Student: A tryptophan sits beside a phenylalanine in a loop at this site, and I'd like to know what a binder needs around them. The target is a DUF3301 domain-containing protein from Pseudomonas matsuisoli: MEHLIFAAIFVVLMGLQYWKWQRDTASGWPKAFSSTLEEHGLTCAEVLAERIDRSPDCMQRVFRANSGKYYLFVWTRMGNFWTYPDVVFREIPESRALAAKI

The starting binder is a nanobody: QVQLQESGGGTVQPGGSLKLSCSAAPEPYLIIIFMGWFRQAPGQEREFVAGINLDTGRTYYADSVKGRFTISRDNAMNAVYLQMNSVKAEDTAVYYCAARVLDLDNLLRPLQPYWGQGTQVTVSS

Predicted complex (target, then binder):
Amino acid sequence: MEHLIFAAIFVVLMGLQYWKWQRDTASGWPKAFSSTLEEHGLTCAEVLAERIDRSPDCMQRVFRANSGKYYLFVWTRMGNFWTYPDVVFREIPESRALAAKI
Amino acid sequence: QVQLQESGGGTVQPGGSLKLSCSAAPEPYLIIIFMGWFRQAPGQEREFVAGINLDTGRTYYADSVKGRFTISRDNAMNAVYLQMNSVKAEDTAVYYCAARVLDLDNLLRPLQPYWGQGTQVTVSS
Repeated sequence: MEHLIFAAIFVVLMGLQYWKWQRDTASGWPKAFSSTLEEHGLTCAEVLAERIDRSPDCMQRVFRANSGKYYLFVWTRMGNFWTYPDVVFREIPESRALAAKI
Repeated sequence: QVQLQESGGGTVQPGGSLKLSCSAAPEPYLIIIFMGWFRQAPGQEREFVAGINLDTGRTYYADSVKGRFTISRDNAMNAVYLQMNSVKAEDTAVYYCAARVLDLDNLLRPLQPYWGQGTQVTVSS
């Protein structure tokens, strides 16, 4: 009984966190970025390079996190595959991240 | 470059089921981020059917197929599947696999689109 109750609470909390992330992603790339990092327990230590395209809406950022690892963040509203903005968030090798820093 | 290969098309009765497959063979520096399915019936514009963000696992469906079609992926391969259930005559079309690809050698380049050659699905009694 008690284990089933804790499992149900965990599922609800995971659902609420996912819904918050979806809402933040829809509000624009600044909230999408901060919410994505929060979801992974990260903070941004240094932005190495970024590109923001206003038509179509697409934002790309290469950055170093507080963990010392390097990431690519992409926020895009390109409607060819979807109706809502979506996020790509991937760890990348340092050599590729530094190559983006011109 | 990325080559997309569709398979699994054919003829199916109304109310029946069919499963489409799409496999990709990208160069090592190219990472597929989004994959999905579009379709085009004769005299119609190509329309979105279903898609998946391979990075997050988030799925998307056109309203006309929600509850009937399911997109899925093979975690070990660059492959996606479209399970078509409760098919209708209006589902008759050429189905195209599509992908959006990240270039690891140019991280700020916008994700590049790629298309397969298409596979025919015909719903007839």

Tutor: Every structure and binding change we discuss is a computational prediction, not an observation. Numbering runs sequentially along each chain, without an antibody scheme. That tryptophan is the target's W82, and the nanobody covers its loop and the neighbouring strands using CDR1, CDR2, CDR3 and some framework.

Student: The first step edits the binder with I33→W, T56→V and R109→N. In CDR1, I33 rests on target V88 and R90. In CDR2, T56 grazes target D86 and V87, and in CDR3, R109's backbone hydrogen-bonds to target Q60. What happens?

Tutor: Predicted binding is weaker. N109 keeps the backbone bond, but W33 touches only target V88, and binder F34 loses target T76, D86 and V88. The bulky indole may displace its neighbour.

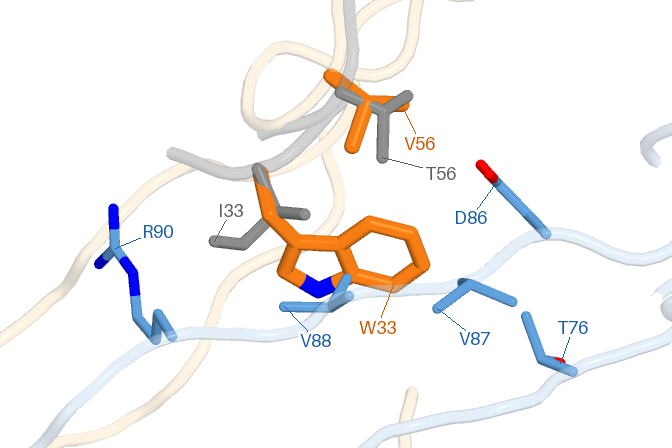
I33→W and T56→V, with old side chains gray, new ones orange, and target residues, including D86, V88 and R90, blue. Dashes in these pictures mark polar contacts in a single prediction; only those that persist from model to model count as bonds in the text.

Student: What about D55→K with R100→K? D55, in CDR2, touches target V88, hydrogen-bonds to F89's backbone and forms a salt bridge with R90. R100, in CDR3, lies against target M78 and F81.

Tutor: The pair ranks worse. K100 reaches target T76 and M78, but K55 has no lasting contact. Putting a positive charge beside target R90 is a plausible cause, though neither edit is isolated.

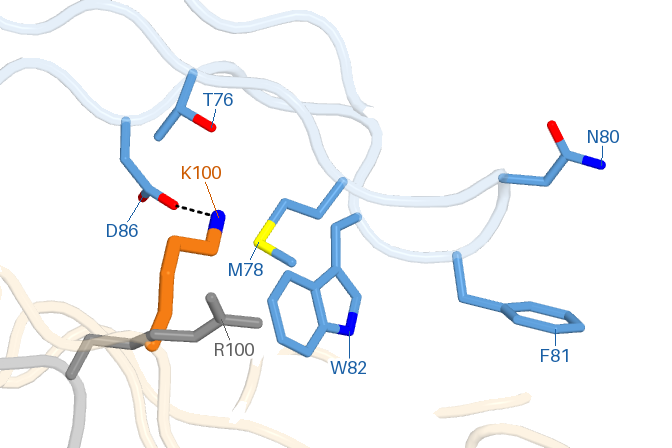
R100→K among target T76, M78, F81 and W82.

Student: Next come R58→K, R100→N and L108→H. R58, in CDR2, brushes target D86 and a few others, R100 meets target M78 and F81, and L108, in CDR3, covers target A49, E50, R51 and Q60.

Tutor: These are predicted to weaken binding. The binder shifts, N100 hardly reaches target M78, and H108 makes only a backbone hydrogen bond to target R51. Backbone bonds from binder L104 and R109 disappear too, suggesting that lost packing unsettles CDR3.

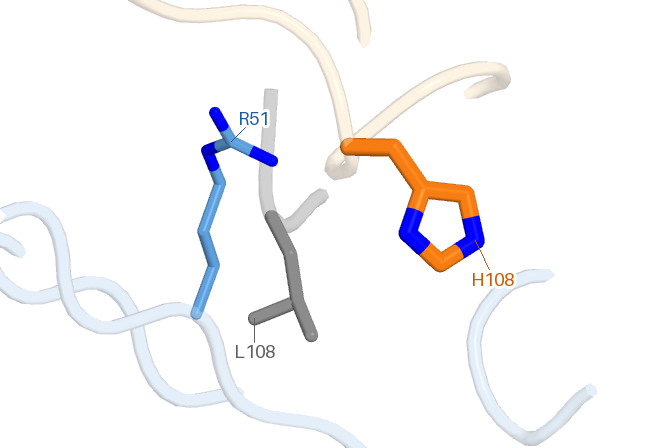
L108→H near target R51, with the old binder laid onto the new pose.

Student: And Y29→F, Y60→T and L102→F? Y29, in CDR1, skims target R96. Y60, in CDR2, lies against target W82 and D86, hydrogen-bonding to the latter, while L102, in CDR3, touches target L72.

Tutor: This ranks worse, and the binder cannot be placed reliably, so there are no new contacts to read. Threonine may be too short to do the tyrosine's work, but that is conjecture.

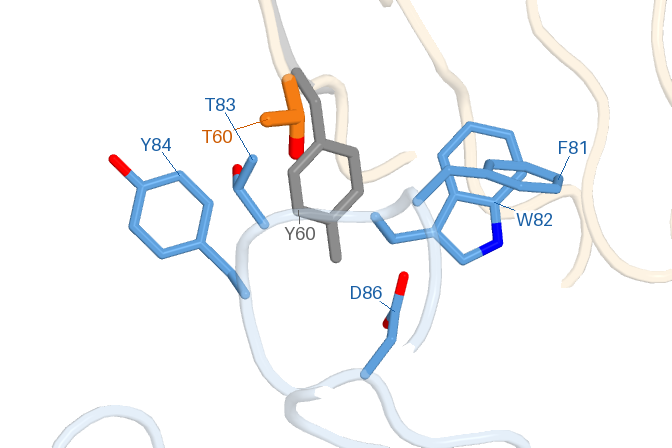
Y60→T with target W82, Y84 and D86.

Student: Suppose Y60→N changes that same contact with target W82 and D86, alongside L104→Y in CDR3. L104 leans on target R96 and hydrogen-bonds to it through its own backbone.

Tutor: Predicted binding is about the same, so the start remains the best design so far. N60 keeps target W82 and bonds to T83, while Y104 adds target I92 and P93. Binder R58 gains a salt bridge to target D86. Those gains may offset losing the tyrosine at 60.

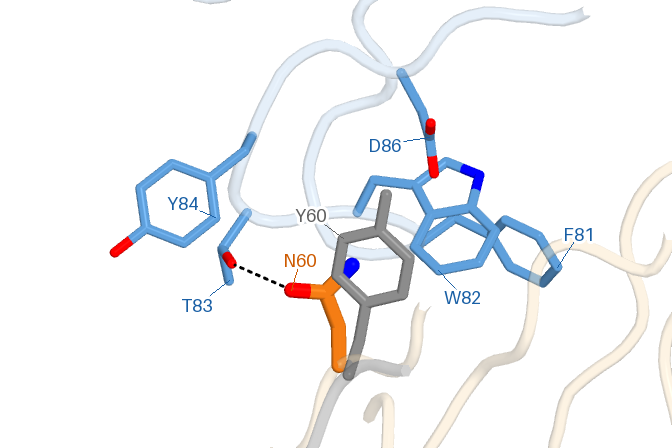
Y60→N beside target W82, T83 and D86.

Student: How does D55→N fare with Y60→T? The old residues supply the salt bridge to target R90 and a hydrogen bond to target D86, respectively.

Tutor: It ranks worse, with no dependable placement. Neutral asparagine cannot form a salt bridge, which could matter, but Y60→T also appears in an earlier weaker design.

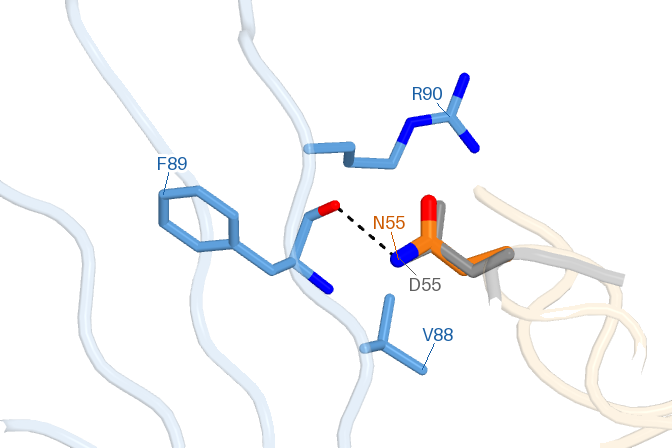
D55→N beside target V88, F89 and R90.

Student: Within CDR3, take A98→F, R100→F and L104→E. A98 touches target F81, R100 meets target M78 and F81, and L104 contacts target R96.

Tutor: The ranking hardly moves, and the edits are not kept. F98 only grazes target W82, F100 holds target M78, and E104 adds a salt bridge to target R96. That charge pair might balance the lost contacts with target F81.

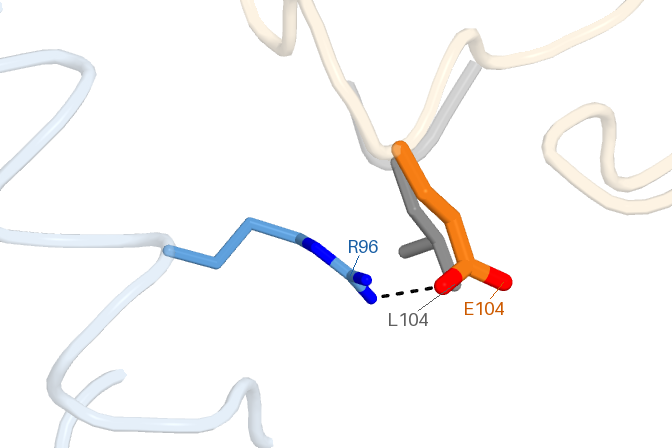
L104→E next to target R96.

Student: What of I33→S with Y60→I? I33 sits on target V88 and R90, and Y60 on target W82 and D86.

Tutor: Binding is predicted to weaken, and no trustworthy arrangement emerges. Serine offers less hydrophobic surface, and isoleucine lacks tyrosine's hydroxyl, so either could contribute.

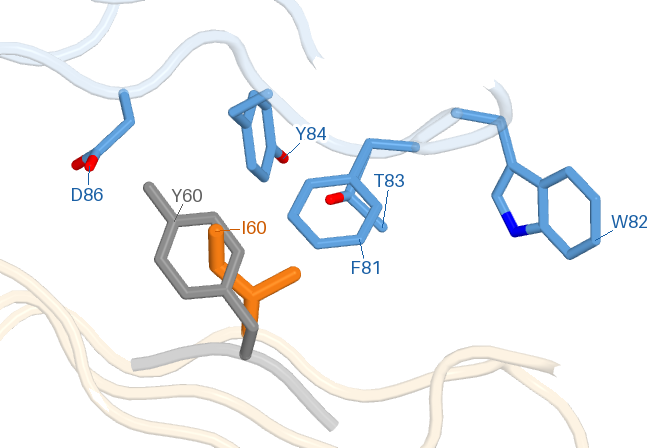
Y60→I with target W82, Y84 and D86.

Student: Now I33→S, at the same V88 and R90 patch of the target, joins I31→V and D105→E. I31, in CDR1, just reaches target R90, and D105, in CDR3, forms a salt bridge with target R96.

Tutor: That ranks worse, again without a reliable structure. The other edits are conservative, so suspicion falls on the serine, without proof.

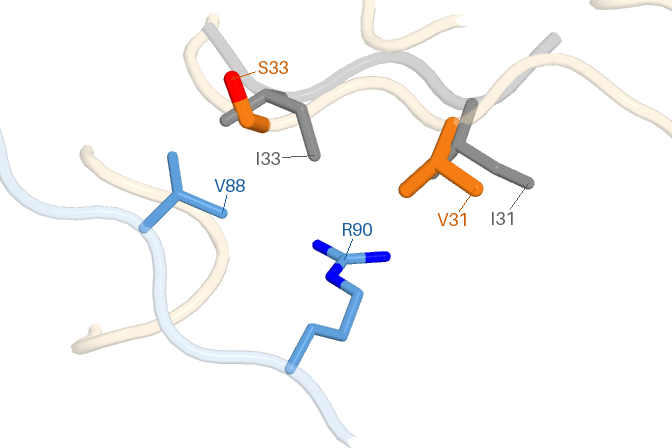
I33→S and I31→V near target V88 and R90.

Student: Consider D55→E with L104→E. D55 engages target V88, F89 and R90, while L104 lies against target R96.

Tutor: Together they are predicted to strengthen binding, and this becomes the best design so far. E55 keeps target V88 and the R90 salt bridge but loses the F89 bond. E104 retains only its backbone bond to target R96. Binder R100 leaves target M78 and hydrogen-bonds to T76 and the R77 backbone, while binder F34 and Y60 release target W82. Acids plausibly suit this arginine-bearing region, though the rearrangement may matter as well.

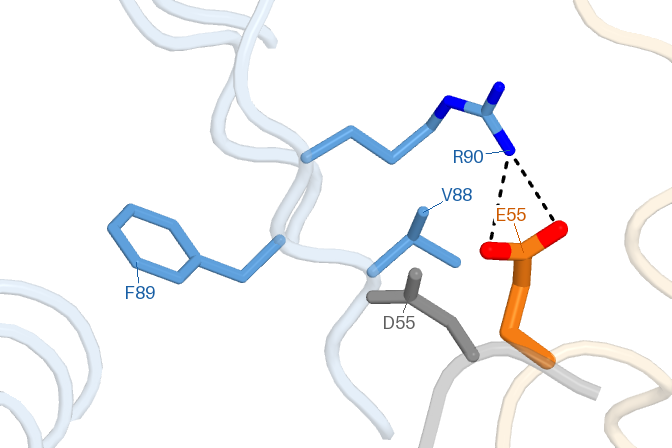
D55→E beside target V88, F89 and R90.

Student: From there, what do N53→H and R100→I do? N53, in CDR2, hydrogen-bonds to target D86 and the V87 backbone, and R100 has its bonds to target T76 and R77.

Tutor: Predicted binding is far weaker. The binder moves, leaving H53 against target D86 and I100 against target M78, with none of those hydrogen bonds. Losing polar anchors in both loops probably explains it.

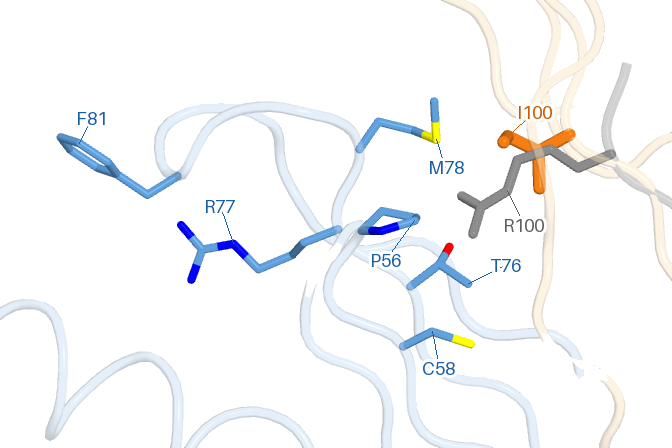
R100→I among target T76, R77 and M78.

Student: And I33→Y with R100→L? Here I33 touches target V88, and R100 bonds to target T76 and R77.

Tutor: This ranks far worse, with no credible placement to inspect. Leucine cannot make arginine's side-chain bonds, and tyrosine may crowd position 33. The earlier design with F100 holds level, though, so arginine is not always required.

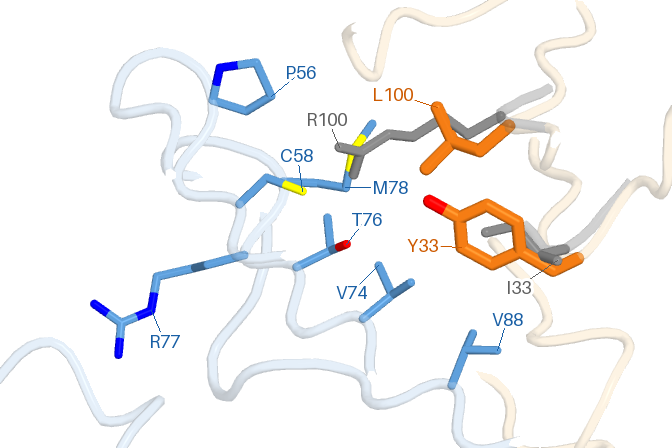
R100→L and I33→Y with target T76, R77, M78 and V88.

Student: Then I31→S and R109→A. I31 has only glancing contact with target R90, and R109 bonds through its backbone to target Q60.

Tutor: The pair ranks better, and both edits carry forward. S31 and A109 keep the same contacts, as a backbone bond needs no long side chain. Elsewhere, binder E104 gains a salt bridge to target R90, binder R100 reaches target P56, and binder L107 meets target L72. Removing a positive charge near the target's arginines may help, but the edited residues' contacts don't explain the gain.

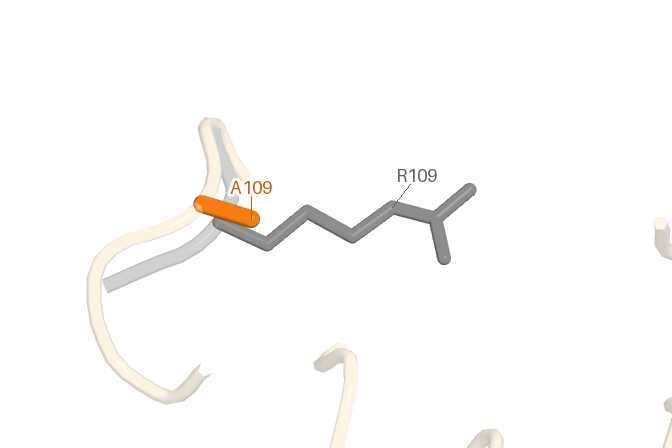
R109→A, with no target residue close enough to be drawn.

Student: What follows from L107→P and A109→L? Both CDR3 residues bond through their backbones to target Q60, and L107 also nestles against target V62, L72 and R96.

Tutor: They are predicted to weaken binding greatly. The backbone bonds survive, but P107 trades target V62 for target A100, and binder L111 loses target Q60. Proline may constrain the loop and fill the hydrophobic patch poorly, although the larger residue at 109 could share the blame.

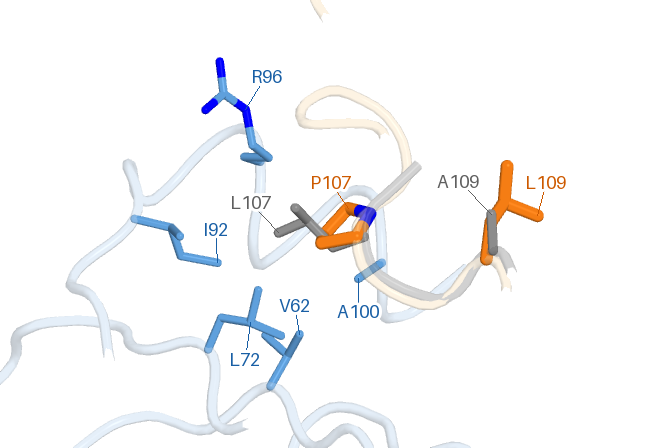
L107→P and A109→L with target V62, L72, R96 and A100.

Student: How about E55→Y and P110→Y? E55 touches target V88 and pairs with R90, while P110, in CDR3, rests on target R51.

Tutor: Predicted binding is essentially unchanged, so neither is kept. Y55 spreads over target V88, F89 and R90 and bonds to the F89 backbone, while Y110 contacts target D53. Packing and a hydrogen bond may stand in for the salt bridge.

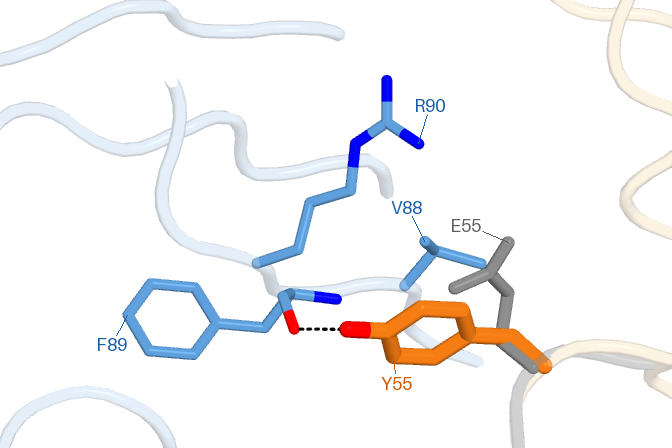
E55→Y beside target V88, F89 and R90.

Student: Take L108→F with P110→I. L108 now contacts target A49, E50 and Q60, and P110 contacts target R51.

Tutor: That ranks far worse, and the binder's position is uncertain. A bulky ring might not fit, or the loop might lose its shape, though the previous step suggests proline itself is replaceable.

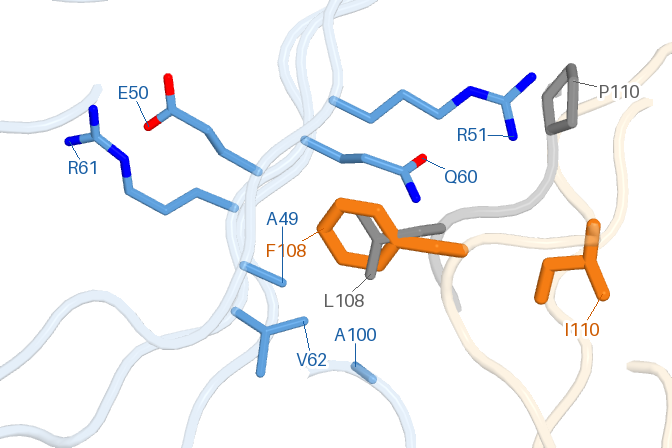
L108→F and P110→I near target A49, E50, R51 and Q60.

Student: What about T56→S, L108→T and P113→D? T56 brushes target D86, L108 lies on target A49, E50 and Q60, and P113, in CDR3, has no persistent target contact.

Tutor: Predicted binding is stronger, making this the best design so far. T108 keeps target A49 and E50 but not Q60, S56 still grazes target D86, and D113 makes no steady contact. A smaller, polar residue may suit position 108, but the contacts offer no clear explanation.

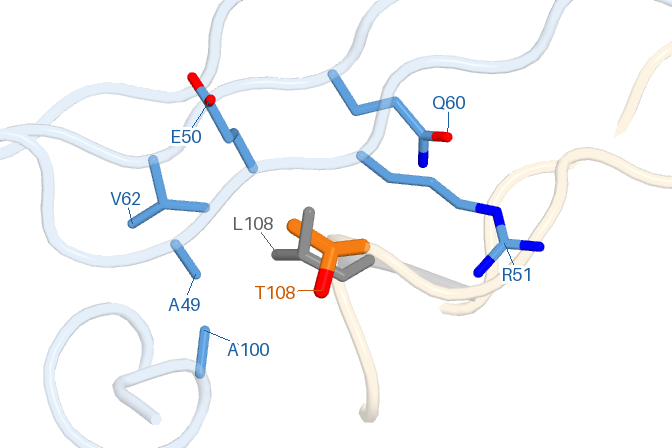
L108→T near target A49, E50 and Q60.

Student: Which design is best overall?

Tutor: The one carrying I31→S, D55→E, T56→S, L104→E, L108→T, R109→A and P113→D. It ranks far better than the start, with moderate confidence in its predicted interface. Its sequence is: QVQLQESGGGTVQPGGSLKLSCSAAPEPYLSIIFMGWFRQAPGQEREFVAGINLESGRTYYADSVKGRFTISRDNAMNAVYLQMNSVKAEDTAVYYCAARVLDEDNLTAPLQDYWGQGTQVTVSS

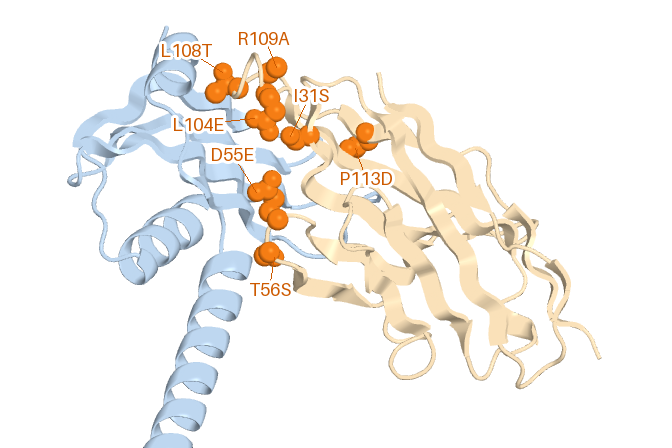
The whole final complex, with the target pale blue, the binder pale orange and side chains that differ from the start as orange spheres.

Student: So what does this target want from a binder?

Tutor: The predictions favor acids at binder positions 55 and 104, facing target R90 and R96, though tyrosine appears tolerable at either. They favor hydrophobic packing from binder I33 and F34 around target V88, and from binder L107 on target V62 and L72. Polar anchors complete the interface: binder N53, R58 and Y60 surround target D86, binder R100 bonds to target T76, and the binder's backbone at 107 and 109 holds target Q60. Small side chains suit 108 and 109. Target W82 ends up against the binder's framework F48.

Because the edits come in groups, the warnings are inferences. The predictions disfavor serine or large aromatics at binder position 33, lysine or asparagine at 55, threonine or isoleucine at 60, proline at 107, aromatic rings at 108, and giving up the hydrogen bonds at 53 and 100 together.